A proline on a surface loop, flanked by a histidine and a glutamate, marks this site on ArsR1, the arsenic resistance transcriptional regulator of Pseudomonas putida. The binder is an antibody Fv.

Target: MAVRAFPGGHMREILTPPIVFKCLADDTRARMTLLIAREGELCVCELTHALELSQPKISRHLAQLREAGILMDRRKGQWVYYRLHPEVPQWVDAMLKGVVDANQEWLSPDALRLAEMGERPQSPVACA

Starting design: VH: QVQLQESGPGLVKPSQTLSLTCSFSGFSIDLVSVEIGWIRQPSGKGLEWLAYISLRGGETYNPSLKSRLTISKDTSKNQVSLKITSVTAADTAVYFCARAFKRLIDYWGQGTLVTVSS VL: DIQMTQSTSSLSASVGDRVTITCRASQRVDYELAWYQQKPGKAVKLLIYYIKRLQSGVPSRFSGSGSGTDYTLTISSLQQEDFATYFCQQSESDELTFGQGTKLEIK

All structures and outcomes here are model predictions, not experimental findings. Numbering runs sequentially along each chain. Binder residues are marked heavy-chain or light-chain, and all others belong to the target.

At the start, the light chain covers that proline, P86, and pairs with strand residues R74 and R83, while the heavy chain meets helix residues R38 and E39.

## Trial 1

Problem: How does the starting design respond to heavy-chain F101Y and K102R in CDR-H3, plus light-chain E32D in CDR-L1?

Solution: Computed binding goes up slightly, making this the current lead. Heavy-chain Y101 trades packing on R38 through G40 for a hydrogen bond to the A37 backbone. Heavy-chain R102 leaves G40 for a salt bridge with D93, plausibly through arginine's longer reach. The shorter light-chain D32 keeps the R83 bridge but loses R74.

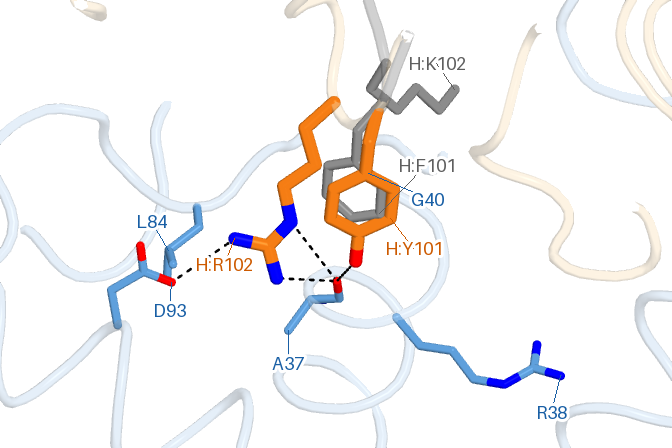
Heavy-chain K102R and F101Y near A37 and D93, with old side chains gray (overlaid on the new pose), new ones orange and target residues blue. Throughout, dashed lines are the polar contacts of just the one model drawn; only those that persist from model to model count as bonds in the text.

## Trial 2

Problem: What follows from heavy-chain V32S, S33P, E59A and A100I?

Solution: The prediction is about level, so the current lead stays. In CDR-H1, heavy-chain P33 still rests against E39 but, lacking a donor, loses serine's hydrogen bond to the R38 backbone. The pose shifts and heavy-chain L31 picks up R38, perhaps compensating. The other changed residues make little or no contact.

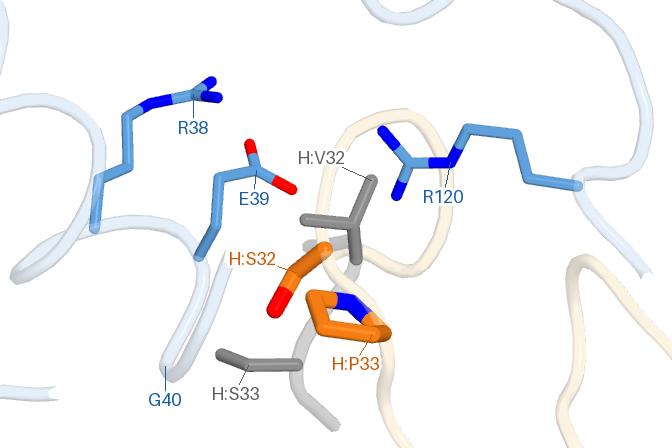
Heavy-chain S33P and V32S beside R38, E39 and G40.

## Trial 3

Problem: Consider heavy-chain R56Y and R103W with light-chain Y31H and R53L. What happens?

Solution: The variant comes out far behind in the prediction and cannot be placed reliably. In the current lead, light-chain Y31 lies against M72 and H85 through E87, while light-chain R53 donates hydrogen bonds to the P86 and V88 backbone. Leucine's side chain cannot do that, though no single change can be blamed.

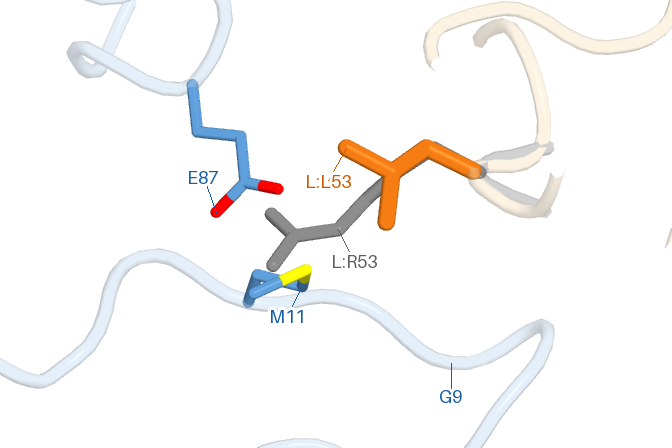
Light-chain R53L with G9, M11 and E87, the old binder overlaid on the new pose.

## Trial 4

Problem: How do heavy-chain S33L and S54Q fare alongside light-chain Y50F?

Solution: They are strongly disfavored by the calculation, and the binding geometry is uncertain. Beforehand, heavy-chain S33 bonds to the R38 backbone, heavy-chain S54 grazes Q122, and light-chain Y50 covers P86. Leucine may crowd the helix, but that is only an inference.

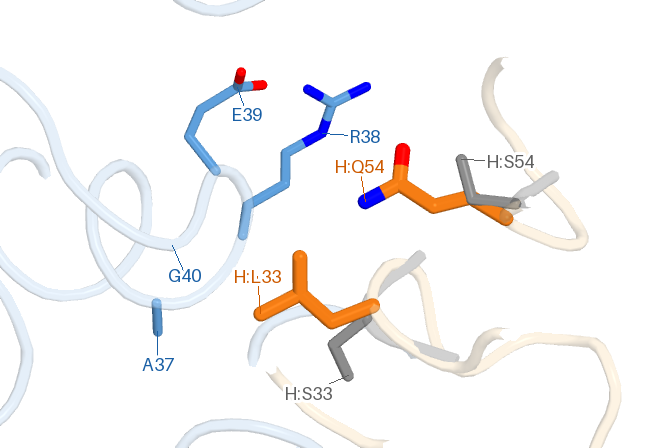
Heavy-chain S33L and S54Q near A37 through G40, the old binder overlaid on the new pose.

## Trial 5

Problem: What is the effect of heavy-chain L31D, V32S and A100I with light-chain D94E?

Solution: The variant is slightly superior by the score and becomes the current lead. In a shifted pose, heavy-chain S32 hydrogen-bonds to E39, as valine's side chain cannot, and heavy-chain D31 brushes R38. In CDR-L3, the longer light-chain E94 moves its salt bridge from K76 to R74 while still touching K76. Heavy-chain V32S and A100I also appear in the level trial 2, so context may matter.

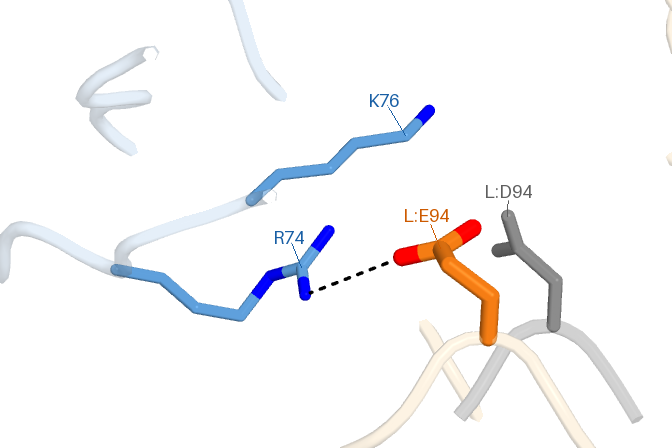
Light-chain D94E beside R74 and K76.

## Trial 6

Problem: Where do heavy-chain S32G and S33K with light-chain R53K and E92Y leave the design?

Solution: Computed binding goes down. Heavy-chain G32 loses the E39 hydrogen bond, and light-chain Y92 lets go of R74. Heavy-chain K33 finds E46 and light-chain K53 adds a bond to the P86 backbone, but the pose shifts and the salt bridges to D93 and R74 break. The losses apparently outweigh the gains.

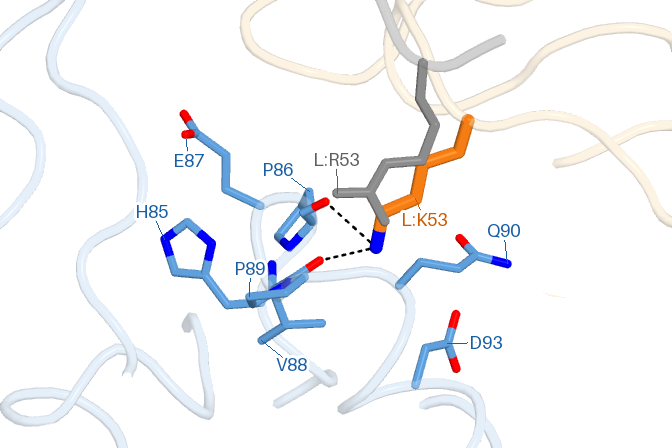
Light-chain R53K beside P86, E87 and V88.

## Trial 7

Problem: What do heavy-chain R102V and R103D do together with light-chain Y31H?

Solution: They are predicted to diminish binding sharply, and no dependable complex emerges. Heavy-chain R103 sits near the similarly charged R74 and R83, so an acid looks reasonable there. However, valine cannot reproduce the bridge from heavy-chain R102 to D93, and histidine offers the P86 loop a smaller ring. These costs could mask any relief of repulsion.

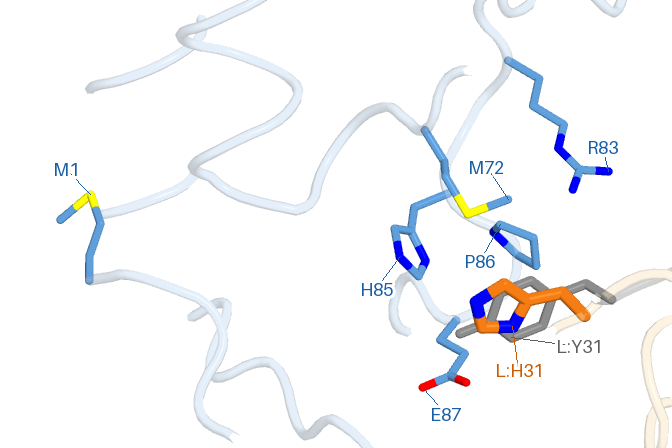
Light-chain Y31H near M72, H85, P86 and E87.

## Trial 8

Problem: How does the design take heavy-chain S32N and R56K plus light-chain Y31I?

Solution: It is far inferior by the score, with its placement unresolved. Both original heavy-chain residues engage E39, through a hydrogen bond and a salt bridge respectively. Light-chain Y31 spreads a flat ring over M72 and the P86 loop, which branched isoleucine probably imitates poorly.

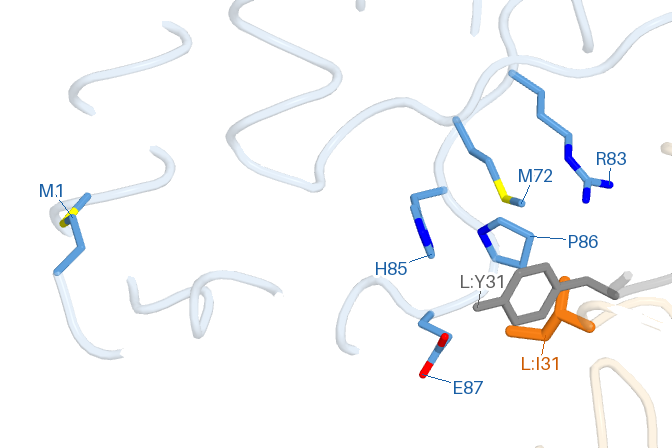
Light-chain Y31I near M72, H85, P86 and E87.

## Trial 9

Problem: What comes of heavy-chain S33A and R56K with light-chain R53K?

Solution: Computed binding is essentially unchanged, and the current lead remains. Heavy-chain K56 loses the E39 bridge and sits near positive R38. In exchange, small heavy-chain A33 pairs backbone to backbone with R38, and light-chain K53 bonds to the P86 backbone as well as V88. Heavy-chain R56K alone therefore seems unlikely to explain trial 8.

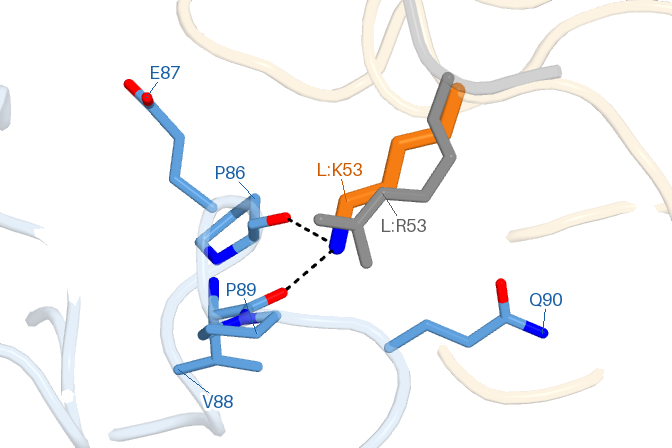
Light-chain R53K beside P86 through Q90.

## Trial 10

Problem: Take heavy-chain R102L with light-chain Y50S and E94Y. What results?

Solution: The calculation heavily disfavors them and settles on no trustworthy arrangement. Leucine and tyrosine lack the charges that pair with D93 and R74, and serine lacks the ring that rests on P86. Any of these losses could contribute.

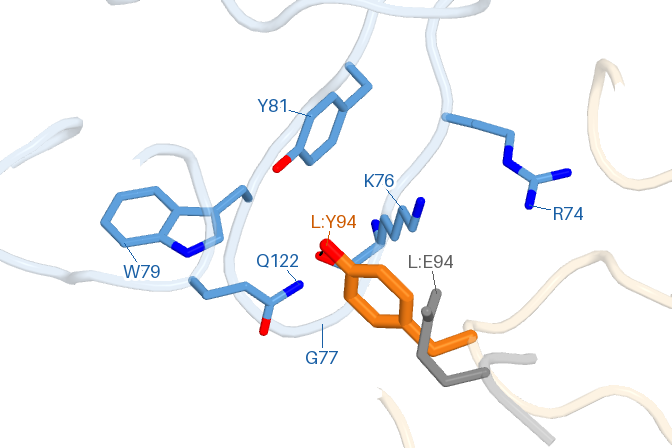
Light-chain E94Y near R74, K76 and W79.

## Trial 11

Problem: How does heavy-chain R103Y perform with light-chain Y49Q, Y50W and K52I?

Solution: The set comes out behind in the prediction. Heavy-chain Y103 removes a charge clash and hydrogen-bonds to E41 and the G40 backbone, while light-chain W50 still covers P86. But light-chain I52 forfeits a salt bridge with E87, and light-chain Q49, in the framework, loses a bond to Q90. The shifted pose also sheds bonds to E39, R74 and V88, which may tip the balance.

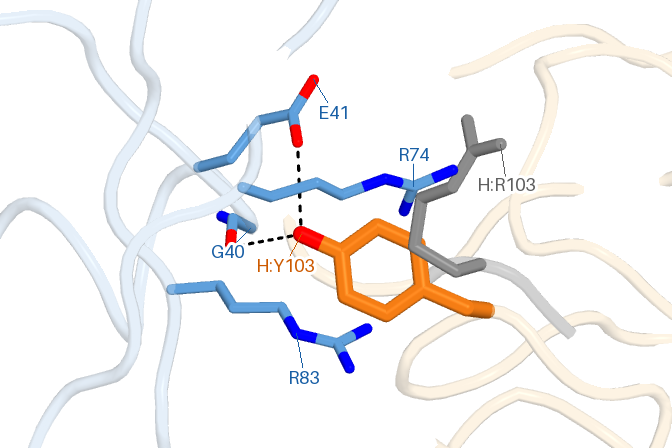
Heavy-chain R103Y among G40, E41, R74 and R83.

## Trial 12

Problem: What happens with heavy-chain D31Q and R56I plus light-chain E92F?

Solution: The calculation finds little difference, so the current lead holds. Heavy-chain I56 gives up the E39 bridge but still touches R120, and heavy-chain Q31 stays peripheral. Light-chain F92 keeps its hydrogen bond to R74, presumably because that bond uses the binder's backbone.

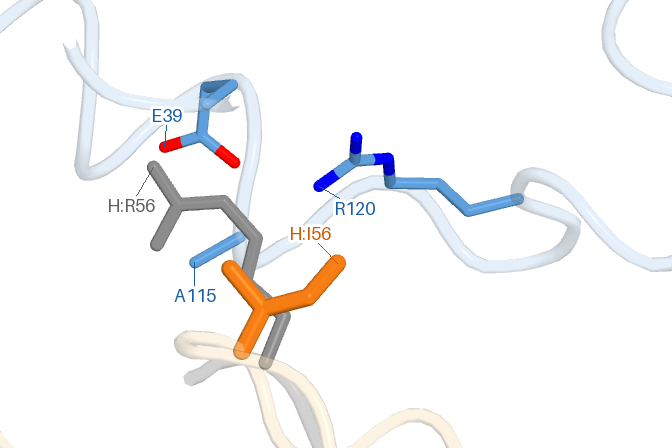
Heavy-chain R56I near E39, A115 and R120, the old binder overlaid on the new pose.

## Trial 13

Problem: What do heavy-chain T60E and L104Y yield with light-chain R53K?

Solution: They are predicted to boost binding, and the variant becomes the current lead. In CDR-L2, light-chain K53 bonds to the backbone of both P86 and V88, where arginine reaches only V88. An ammonium group suits such exposed carbonyls. Yet the same change brings no net gain in trials 6 and 9, and neither heavy-chain position steadily touches the target, so contacts explain the result only partly.

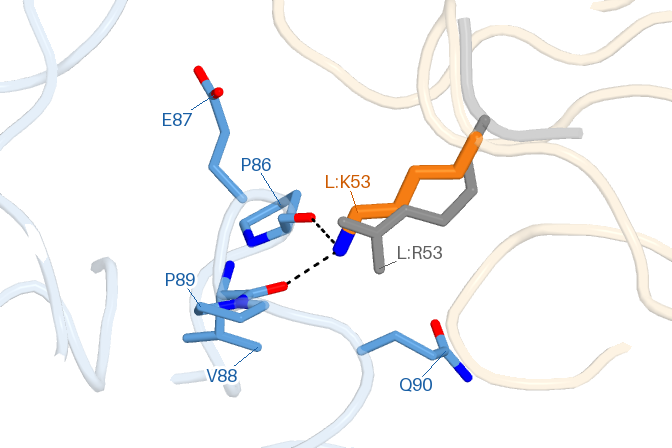
Light-chain R53K alongside P86, E87 and V88.

## Trial 14

Problem: How do heavy-chain S32Q and S33D with light-chain Y50V compare?

Solution: Computed binding goes down steeply. Heavy-chain Q32 abandons serine's bonds to R38 and E39 for K97. Heavy-chain D33 lies against R38, bringing an acid to a position near E39. Light-chain V50 still meets P86, though probably with less surface than a ring offers.

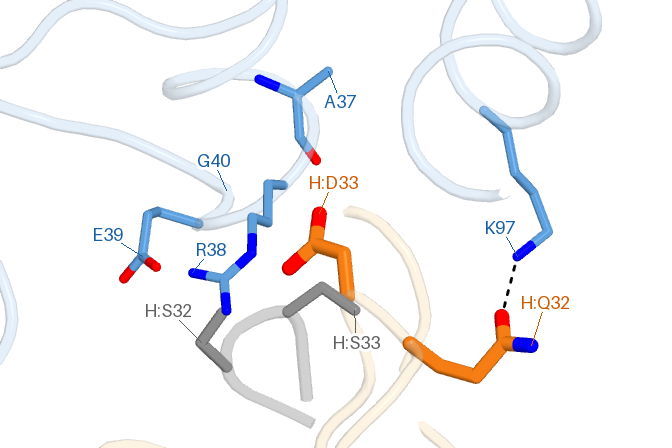
Heavy-chain S33D and S32Q near R38, E39 and K97.

## Trial 15

Problem: What follows from heavy-chain S32G and E35Q with light-chain E92Y and L96F?

Solution: The variant roughly ties by the score and is not kept. Heavy-chain G32 loses the E39 bond but holds R38 backbone to backbone, and light-chain Y92 gains a backbone bond to R74, possibly offsetting the loss. The other changed positions make no lasting contact.

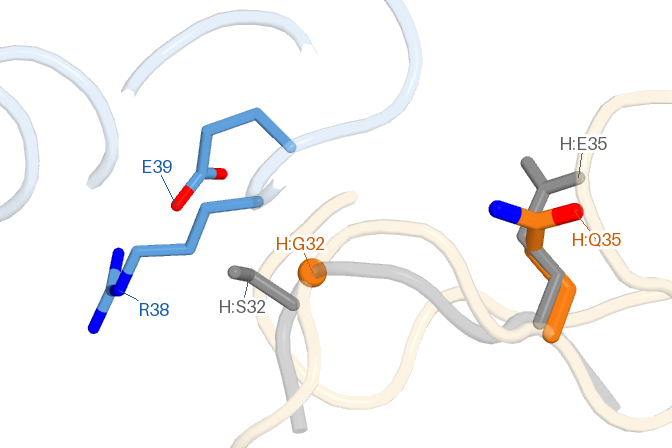
Heavy-chain S32G and E35Q with R38 and E39.

## Trial 16

Problem: Consider heavy-chain S33Q and R56M with light-chain D32E and Y49H. How do they fare?

Solution: They come out far behind in the prediction. Heavy-chain Q33 reaches toward K97, V100 and D101, and heavy-chain M56 exchanges the E39 bridge for contact with E41. Heavy-chain S32 loses E39 too. Light-chain E32 keeps the R83 bridge and light-chain H49 stays out of contact, so the heavy-chain rearrangement is the likelier cause.

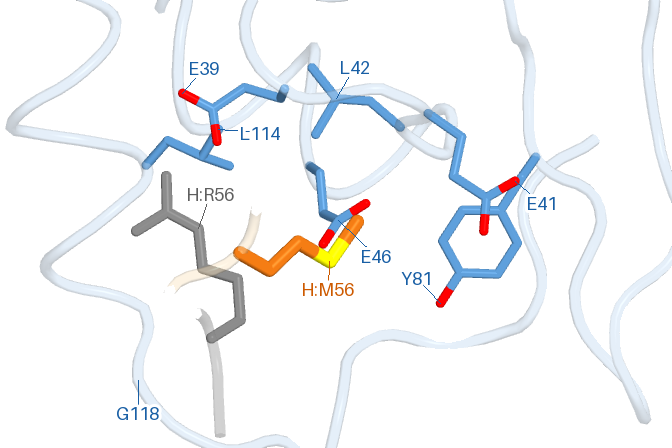
Heavy-chain R56M near E39, E41 and L114.

## Trial 17

Problem: What is the effect of heavy-chain S33P and V34I with light-chain E92Y?

Solution: Predicted binding holds about steady, and the current lead stays. Heavy-chain P33 sits more snugly on E39 and G40 than serine does, and light-chain Y92 bonds to R74 through its backbone. As the pose shifts, heavy-chain S32 swaps E39 for K97, seemingly an even trade.

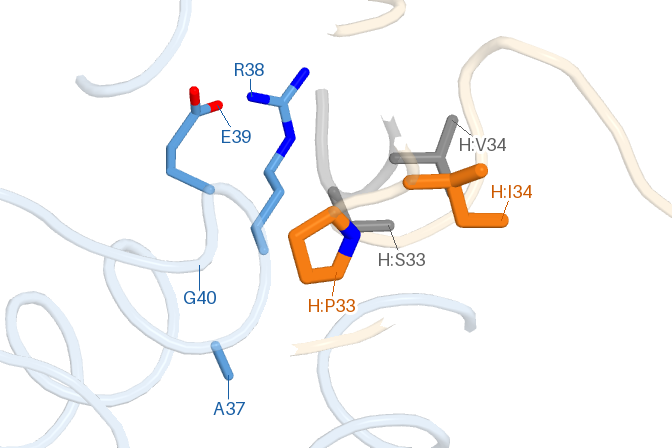
Heavy-chain S33P and V34I beside A37 through G40.

## Trial 18

Problem: Where do heavy-chain I29T, S33P and E35Q leave the design?

Solution: The calculation shows no clear preference, so the changes are dropped. Only heavy-chain P33 among them meets the target, nestling against R38 through G40. The pose moves and heavy-chain S32 loses E39, while new hydrogen bonds to R38 and Q104 may compensate.

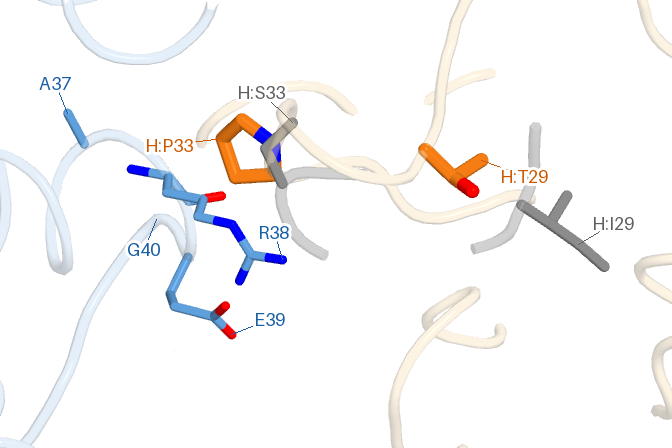
Heavy-chain S33P and I29T beside A37 through G40.

## The resulting design

The overall best is the trial 13 design, which comes out far ahead of the start in the prediction and has a confidently modelled interface. It carries heavy-chain L31D, V32S, T60E, A100I, F101Y, K102R and L104Y, with light-chain E32D, R53K and D94E.

Final design: VH: QVQLQESGPGLVKPSQTLSLTCSFSGFSIDDSSVEIGWIRQPSGKGLEWLAYISLRGGEEYNPSLKSRLTISKDTSKNQVSLKITSVTAADTAVYFCARIYRRYIDYWGQGTLVTVSS VL: DIQMTQSTSSLSASVGDRVTITCRASQRVDYDLAWYQQKPGKAVKLLIYYIKKLQSGVPSRFSGSGSGTDYTLTISSLQQEDFATYFCQQSESEELTFGQGTKLEIK

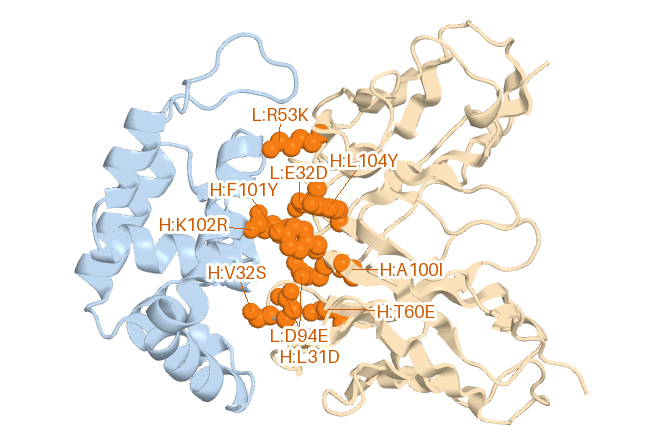
The whole final complex, with the target pale blue, the binder pale orange and side chains that differ from the start as orange spheres.

## What this target wants

Because every trial combines changes, these preferences are inferences. Around P86, the predictions favor tyrosines at light-chain 31 and 50 for packing, with lysines at light-chain 52 and 53 for E87 and the loop's backbone. They favor acids at light-chain 32 and 94, opposite R83 and R74, and arginine at heavy-chain 102, linking A37 and D93. Beside R38 and E39 they favor small residues: serine at heavy-chain 32, and serine, alanine or proline at heavy-chain 33.

Heavy-chain 56 and light-chain 92 appear more tolerant. The predictions argue against long or charged side chains at heavy-chain 33, amides at heavy-chain 32, and replacing heavy-chain R102 or light-chain Y31 or Y50. Even heavy-chain R103, despite its positive neighbor R74, is worth retaining on this evidence, since every combination that replaces it is predicted to bind less well.